The surface covered by this nanobody lay across several strands and adjoining loops of an SHSP domain-containing protein from Ignicoccus. It was rich in acidic side chains, mixed with valines, prolines and a few basic residues.

Target sequence: MVRVSPNGKAEPLHTVFDLPDRVEILIDLPLADEKSLTVSLYQKTLKVRAKLREKILIGGYEVEEYVKIMKIPEDVDEEYELEIVNREGPIVVIVFPKAARP

Starting nanobody: EVQLQESGGGLVQAGGSLRLSCAASGSTSRIIGMGWYRQAPGKQREVVAVIYSKGKIFYVDSVKGRFTISRDNAKNTVYLQMNSLKPEDTAVYYCNVLILRYGLYYEWGKGTLVTVSS

This is the structural model for those sequences.
């Protein structure tokens, strides 16, 4: 269930796969404008934002933006790979290799 | 579509060395990681080593210091240098590529058998 708030933001659904050598994060952003996608990582906190192509009602609230904030595991490398899947109903895939011992 | 061609397996005495190679061909521009998994009889397939496109390397603990993964980007070929081999390393070794294009998916090689005799 998508969580919504009165400030026009919704928290998108996500799935995390924790594998021996990497973490894979999938974030479902239906109706989002892929050109508006932003991803930032600071102090192991991932923030993903995307504007919807048009405002929609979810649970009685007008929603115009997805915002996902999540802590990433301590054992991953912060240099990640990212790809947008299905550009019309985007799913963002983010791959964090596990932290290498240099 | 990506196709994988593995080579380098065989029979070797404990303490010996082998070098595995895996060449990737086809639509290789979206490969974000290449690596090796192994499966011993009666066990689940396990990751051995992965080299990511940005240069980060993962090894399973049991092979650290003995195995070295490397990649030739011009040839889209990954290598696994296996030194100080033990009977416990006996397995079918599978090349694997991680592809991030319109989705996240894996391509697997057919596997090459490594047998380490004591």
């Amino acid at each position: 269930m998508v969580r919504v708030s009165p400030n026009g933001k919704a928290e998108p659904l996500h799935t995390v796969f924790d594998l021996p050598d990497r973490v894979e994060i999938l974030i479902d952003l239906p109706l989002a404008d892929e050109k508006s996608l932003t991803v930032s990582l600071y102090q192991k906190t991932l923030k993903v934002r995307a504007k919807l192509r048009e405002k929609i009602l979810i649970g009685g609230y007008e929603v115009e933006e997805y915002v996902k904030i999540m802590k990433i595991p301590e054992d991953v490398d912060e240099e990640y790979e990212l790809e947008i899947v299905n550009r019309e109903g985007p799913i963002v895939v983010i791959v964090f290799p596990k932290a290498a011992r240099p | 579509e990506v196709q994988l061609q593995e080579s380098g397996g065989g029979l070797v005495q404990a303490g010996g060395s082998l070098r595995l190679s895996c060449a990737a061909s086809g639509s290789t521009s979206r490969i974000i990681g290449m690596g090796w998994y192994r499966q011993a009889p009666g066990k689940q397939r396990e990751v051995v080593a992965v080299i990511y496109s940005k240069g980060k390397i993962f090894y399973v603990d049991s092979v650290k210091g003995r195995f070295t993964i490397s990649r030739d980007n011009a040839k889209n070929t990954v290598y696994l240098q296996m030194n100080s081999l033990k009977p416990e390393d006996t397995a079918v070794y599978y090349c694997n590529v991680l592809i991030l294009r319109y989705g996240l998916y894996y391509e697997w090689g057919k596997g090459t058998l490594v047998t380490v005799s004591s």

Every structure and outcome here was computed, and none rests on a binding measurement. Numbering is sequential along each chain and follows no antibody scheme. Each mutant was made from, and compared with, the best nanobody so far, called the template.

The first mutant changed Tyr52 to Trp in CDR2 and Tyr105 to Arg in CDR3. Tyr52 had hydrogen-bonded to target Asp21 and rested against Arg22 and Pro97, while Tyr105 had no steady contact. The predicted effect was positive, and this became the template. Trp52 lay against the same residues and hydrogen-bonded to the target's Lys98 backbone, and binder Ile57 gained a backbone bond with target Ala100. Since Arg105 also lacked steady contact, the larger ring was the likelier cause, though it was not tested alone.

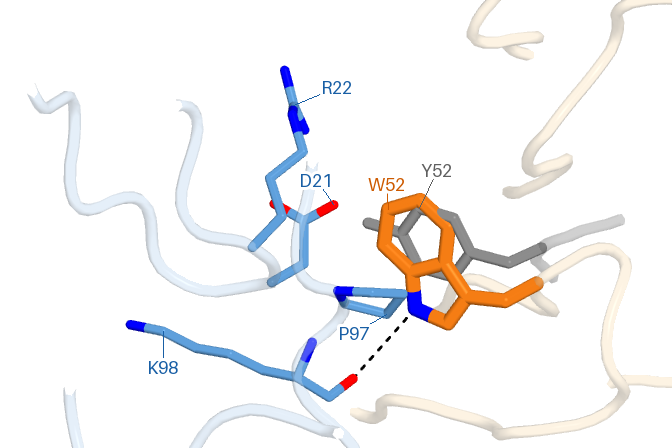
Tyr52 to Trp beside target Asp21, Arg22, Pro97 and Lys98, with the old side chain gray, the new one orange and the target's residues blue. Dashes in these pictures mark polar contacts in a single prediction; the text counts only contacts that most of the models share.

In CDR3, Gly103 to Trp came with Leu104 to Arg. The glycine had grazed target Glu83 and Val85, and the leucine had covered Glu24 and Val95. Predicted affinity was about the same, so the template stayed. Trp103 reached target Phe17, Leu26 and Val93 and hydrogen-bonded to Glu24, whereas Arg104 found no lasting partner. Gain and loss may have cancelled.

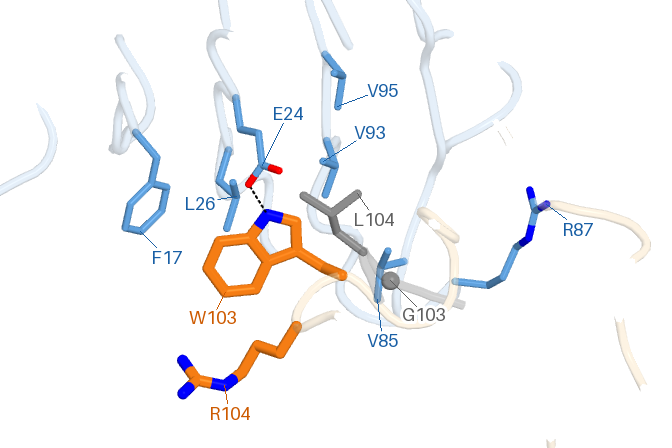
Gly103 to Trp and Leu104 to Arg, with target Phe17, Glu24, Leu26, Val93 and Val95.

Next came Lys56 to Gly in CDR2 and Tyr102 to Gly in CDR3. Lys56 had leaned on target Asp77 and Ala99, and Tyr102 had made a backbone hydrogen bond to Glu83. Predicted affinity was higher, and both changes were kept. Gly56 only brushed the target's C-terminal tail, Gly102 retained the bond, and binder Gly103 added another to Glu83. Glycine's flexibility perhaps let one or both loops settle better.

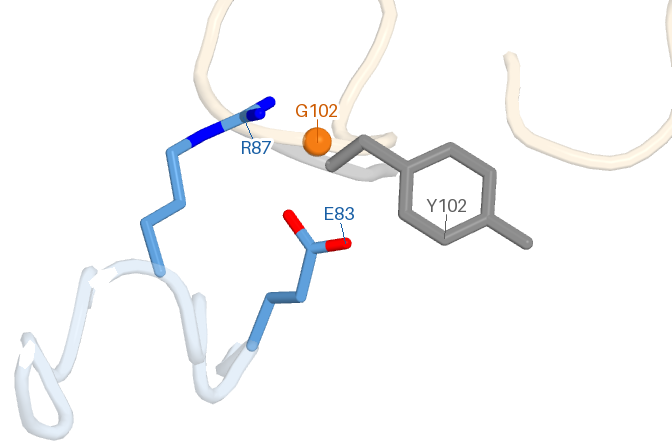
Tyr102 to Gly near target Glu83 and Arg87.

Gly55 to Asp altered a CDR2 residue skimming target Arg101 and Pro102, while Leu98 to Tyr altered a CDR3 residue resting on target Arg22. The predicted effect was strongly negative. The mutant could not be placed reliably, so crowding by either larger side chain remained a guess.

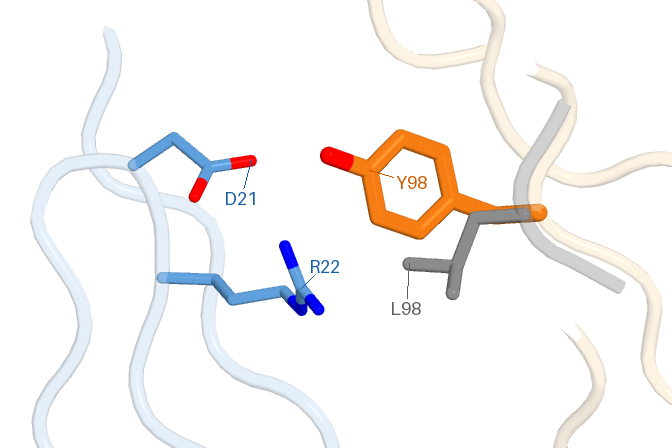
Leu98 to Tyr, laid onto the template's pose, near target Asp21 and Arg22.

Ile57 to Tyr and Phe58 to Lys followed in CDR2. Ile57 had bonded backbone to backbone with target Ala100, and Phe58 had covered Pro20, Asp21 and Lys98. This mutant had lower predicted affinity. Tyr57 kept the bond and added packing against target Ala100 and Pro102, but Lys58 lost Pro20, and the binder's framework Val47 lost Pro20 and Asp21. Poorer nonpolar cover of that loop was a plausible cause.

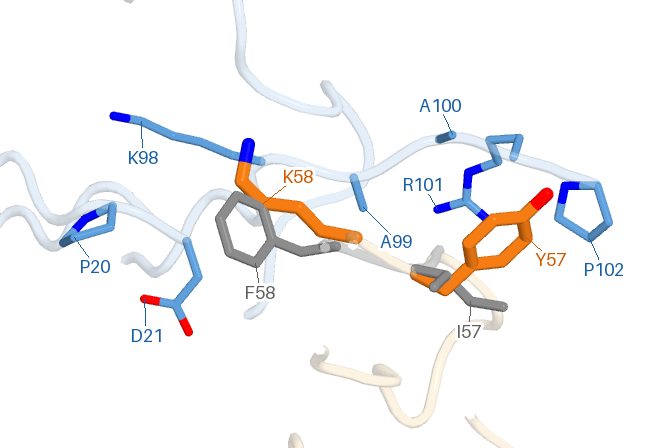
Ile57 to Tyr and Phe58 to Lys, with target Pro20, Asp21, Lys98, Ala100 and Pro102.

Another mutant combined Trp52 to Glu with Ser53 to His. Trp52 had lain across target Asp21, Arg22 and Pro97, and Ser53 had hydrogen-bonded to Glu81. Predicted affinity was far lower, and no dependable complex emerged. Replacing a broad ring with an acid beside Asp21 was probably costly, although histidine may also have fitted badly.

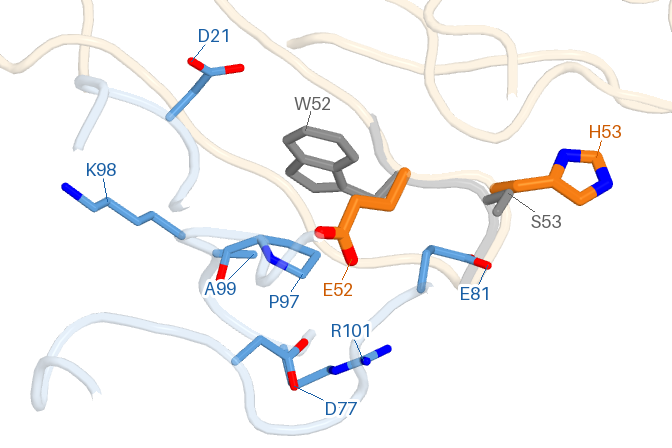
Trp52 to Glu and Ser53 to His, overlaid on the template's pose, with target Asp21, Glu81 and Pro97.

Ile32 to His in CDR1 was paired with Gly103 to Trp. Ile32 had sat against target Glu81 and Val95, and Gly103 had made its backbone bond to Glu83. A large negative effect was predicted. The nanobody shifted, with His32 hydrogen-bonding to Glu81 but leaving Val95, and Trp103 trading Glu83 for target Leu26. Trp103 had been tolerated earlier, which cast suspicion on the polar histidine, but that earlier template had no Gly103 bond to lose.

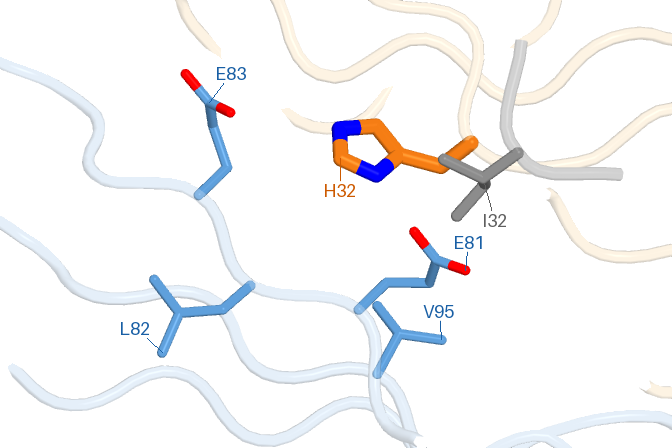
Ile32 to His beside target Glu81, Glu83 and Val95.

Gly55 to Arg was then tried with Tyr106 to Lys in CDR3. Gly55 had lightly touched the target's tail, while Tyr106 had packed against and hydrogen-bonded to target Arg22. Predicted affinity fell sharply, leaving no trustworthy arrangement to inspect. Lys106 may have repelled Arg22, or position 55 may have needed glycine.

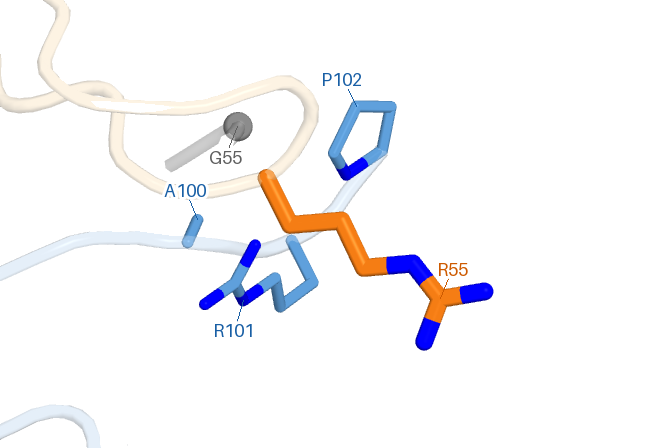
Gly55 to Arg, laid onto the template's pose, near target Ala100, Arg101 and Pro102.

Trp52 to Val shrank the side chain over target Asp21, Arg22 and Pro97, and Gly56 to Tyr enlarged the residue that brushed the tail. The predicted effect was negative. The nanobody docked differently, with Val52 on target Leu26 and Val85, and Tyr56 on Leu26 and Ile91. Valine was perhaps too small to anchor the original pose, or tyrosine too bulky for it.

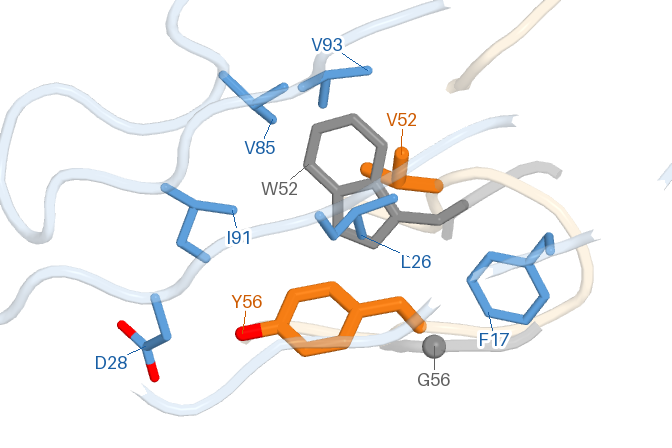
Trp52 to Val and Gly56 to Tyr, with the old binder laid onto the new pose, near target Leu26, Val85 and Ile91.

Also in CDR2, Val50 to Thr accompanied Gly56 to Glu. Val50 had touched target Asp21, and Gly56 had skirted Ala99 through Arg101. Predicted affinity came out lower. Thr50 gained a hydrogen bond to Asp21, but Glu56 sat close to target Asp77 and Glu79, and binder Ser53 lost its bond to Glu81. Repulsion between the acids seemed the likeliest reason.

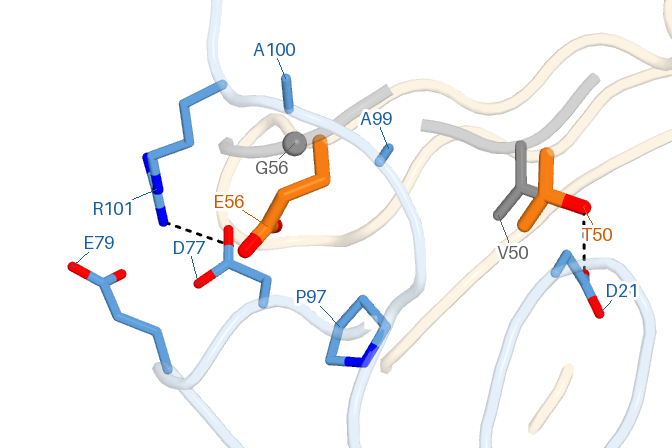
Val50 to Thr and Gly56 to Glu, with target Asp21, Asp77 and Glu79.

Ile57 to Tyr returned, now with Phe58 to Ile, at the positions bonding to target Ala100 and covering Pro20, Asp21 and Lys98. The pair had a negative predicted effect. Tyr57 kept the backbone bond and reached target Pro102, while Ile58 missed Pro20, as lysine had. This suggested that position 58 needed the ring's reach as well as its nonpolar character.

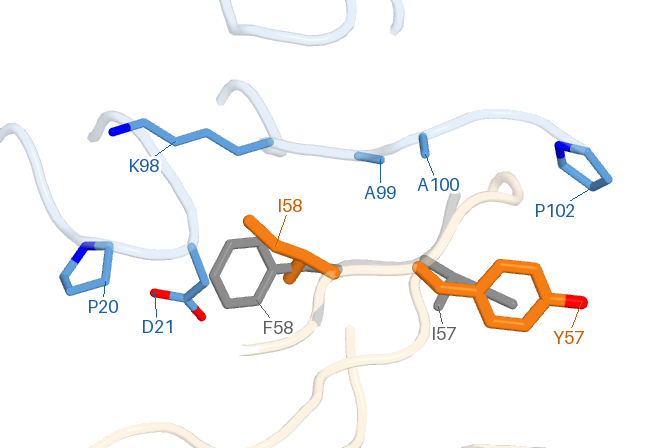
Ile57 to Tyr and Phe58 to Ile, with target Pro20, Asp21, Lys98 and Pro102.

Arg30 to Gly in CDR1 was combined with Tyr106 to Asp. Arg30, initially salt-bridged to target Glu83, by now hardly met it, while Tyr106 still held target Arg22. Predicted affinity was higher, and this mutant became the template. Gly30 had no steady contact and Asp106 only grazed Arg22, so their contacts did not explain the gain. An acid near Arg22 may have helped electrostatically, and the binder's framework Tyr37 hydrogen-bonded to that arginine in this model.

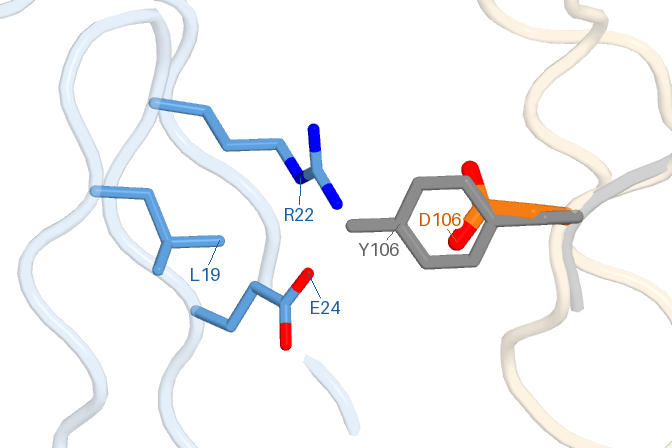
Tyr106 to Asp near target Leu19, Arg22 and Glu24.

The next mutant carried Ile57 to Phe and Leu104 to Ile. The old residues had supplied the backbone bond to target Ala100 and the packing on Glu24 and Val95, respectively. The predicted effect was roughly neutral, and the template stood. Those contacts survived, with Phe57 adding target Pro102 and Ile104 adding Val93, but binder Tyr37 lost its bond to Arg22. Both positions appeared to tolerate these nonpolar substitutes.

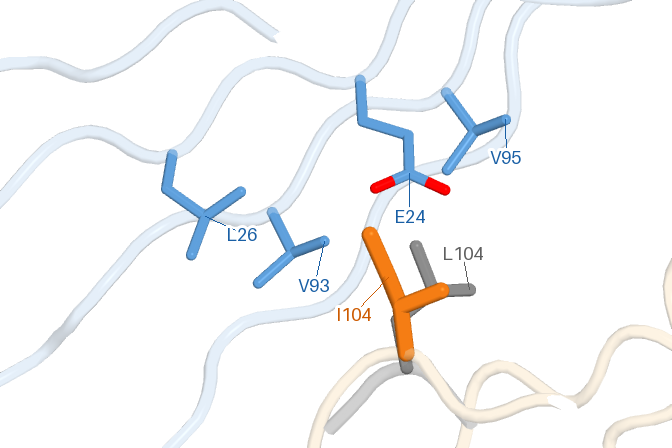
Leu104 to Ile among target Glu24, Leu26, Val93 and Val95.

Ile32 to Asn and Phe58 to Glu replaced side chains lying, respectively, on target Glu81 and Val95 and on Pro20, Asp21 and Lys98. Predicted affinity was much lower, with no reliable docking. Both changes removed nonpolar surface, and Glu58 may also have been repelled by Asp21.

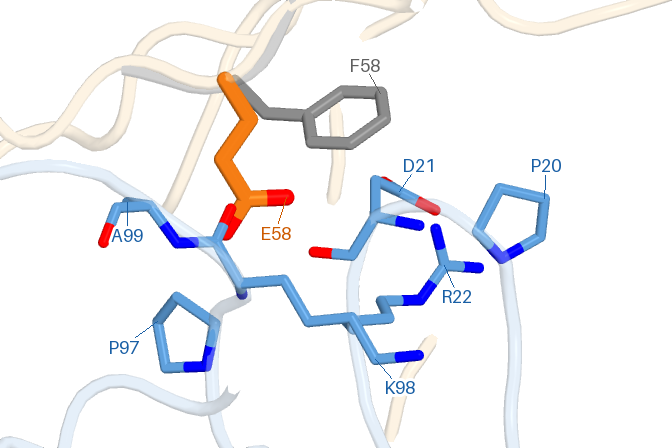
Phe58 to Glu, overlaid on the template's pose, near target Pro20, Asp21 and Lys98.

Trp52 to Met came with Leu100 to Lys in CDR3. Trp52 had covered target Asp21, Arg22 and Pro97, and Leu100 had spanned Glu81, Leu82, Glu83 and Val93. The predicted effect was large and negative, and the nanobody's position became uncertain. Despite the nearby acids, burying lysine against Leu82 and Val93 could have been costly, as could losing the flat indole ring.

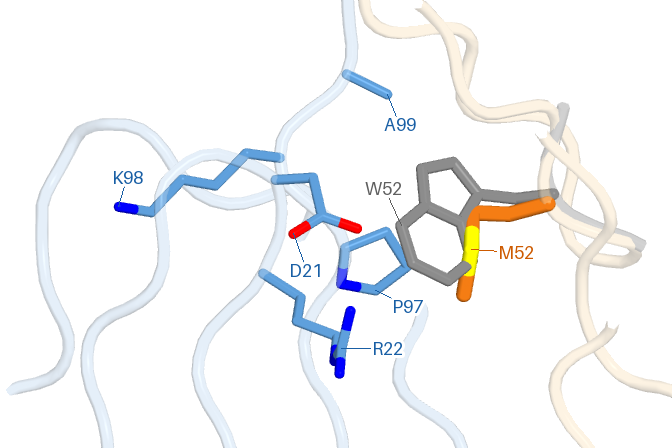
Trp52 to Met, laid onto the template's pose, beside target Asp21, Arg22 and Pro97.

Val50 to Phe and Trp52 to Gly redistributed bulk over target Asp21, which both old residues had touched. Far lower affinity was predicted, and no convincing pose was found. A ring at position 50 apparently could not replace tryptophan's reach to target Arg22 and Pro97, and may itself have crowded the loop.

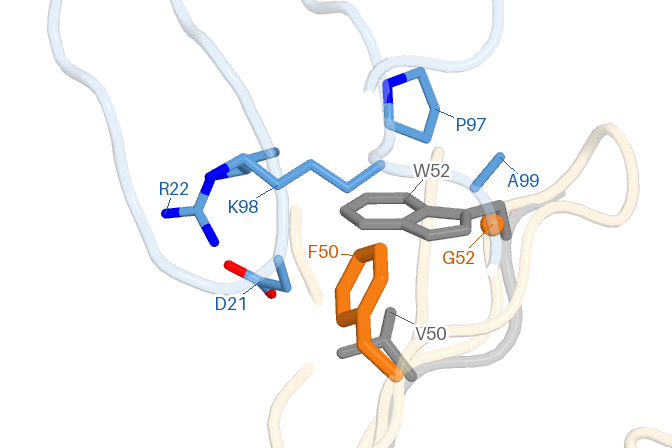
Val50 to Phe and Trp52 to Gly, with target Asp21, Arg22 and Pro97.

Leu98 to Asp and Leu100 to Tyr replaced the leucines resting on target Arg22 and on the strands around Leu82 and Val93. The predicted effect was severely negative, and contacts could not be assigned with confidence. Any attraction between Asp98 and Arg22 seemingly failed to offset lost packing or an oversized tyrosine.

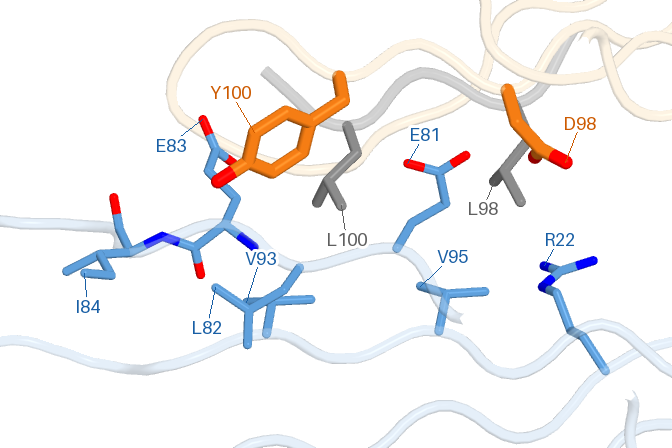
Leu98 to Asp and Leu100 to Tyr, overlaid on the template's pose, with target Arg22, Leu82 and Val93.

The best design overall carried Arg30 to Gly, Tyr52 to Trp, Lys56 to Gly, Tyr102 to Gly, Tyr105 to Arg and Tyr106 to Asp. Its predicted affinity was far higher than the starting nanobody's, and its interface was modelled with confidence.

Final nanobody: EVQLQESGGGLVQAGGSLRLSCAASGSTSGIIGMGWYRQAPGKQREVVAVIWSKGGIFYVDSVKGRFTISRDNAKNTVYLQMNSLKPEDTAVYYCNVLILRGGLRDEWGKGTLVTVSS

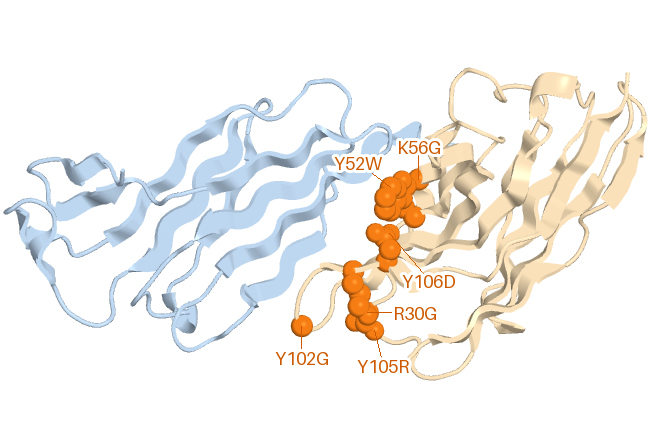
The whole final complex, with the target pale blue, the binder pale orange and side chains that differ from the start as orange spheres.

Because changes came in pairs, the preferences of single positions remained inferences. Despite the target's many acids, the predictions favored well-fitted nonpolar side chains. Over the target loop at Pro20 and Asp21, they favored the binder's aromatic Trp52 and Phe58, supported by Val47 and Val50. Along the target's strands, they favored the binder's aliphatic Ile32, Leu98 and Leu100, with leucine or isoleucine at 104. Hydrogen bonds completed the interface, from binder Ser53 to target Glu81, from the backbone at 57 to Ala100, and from glycines at 102 and 103 to Glu83. Glycine also suited binder positions 55 and 56, and aspartate suited 106.

The predictions argued against nonaromatic residues at binder positions 52 and 58, polar or charged replacements at 32, 98 and 100, and like charges facing each other, whether acids at 52, 56 and 58 or lysine near the target's Arg22.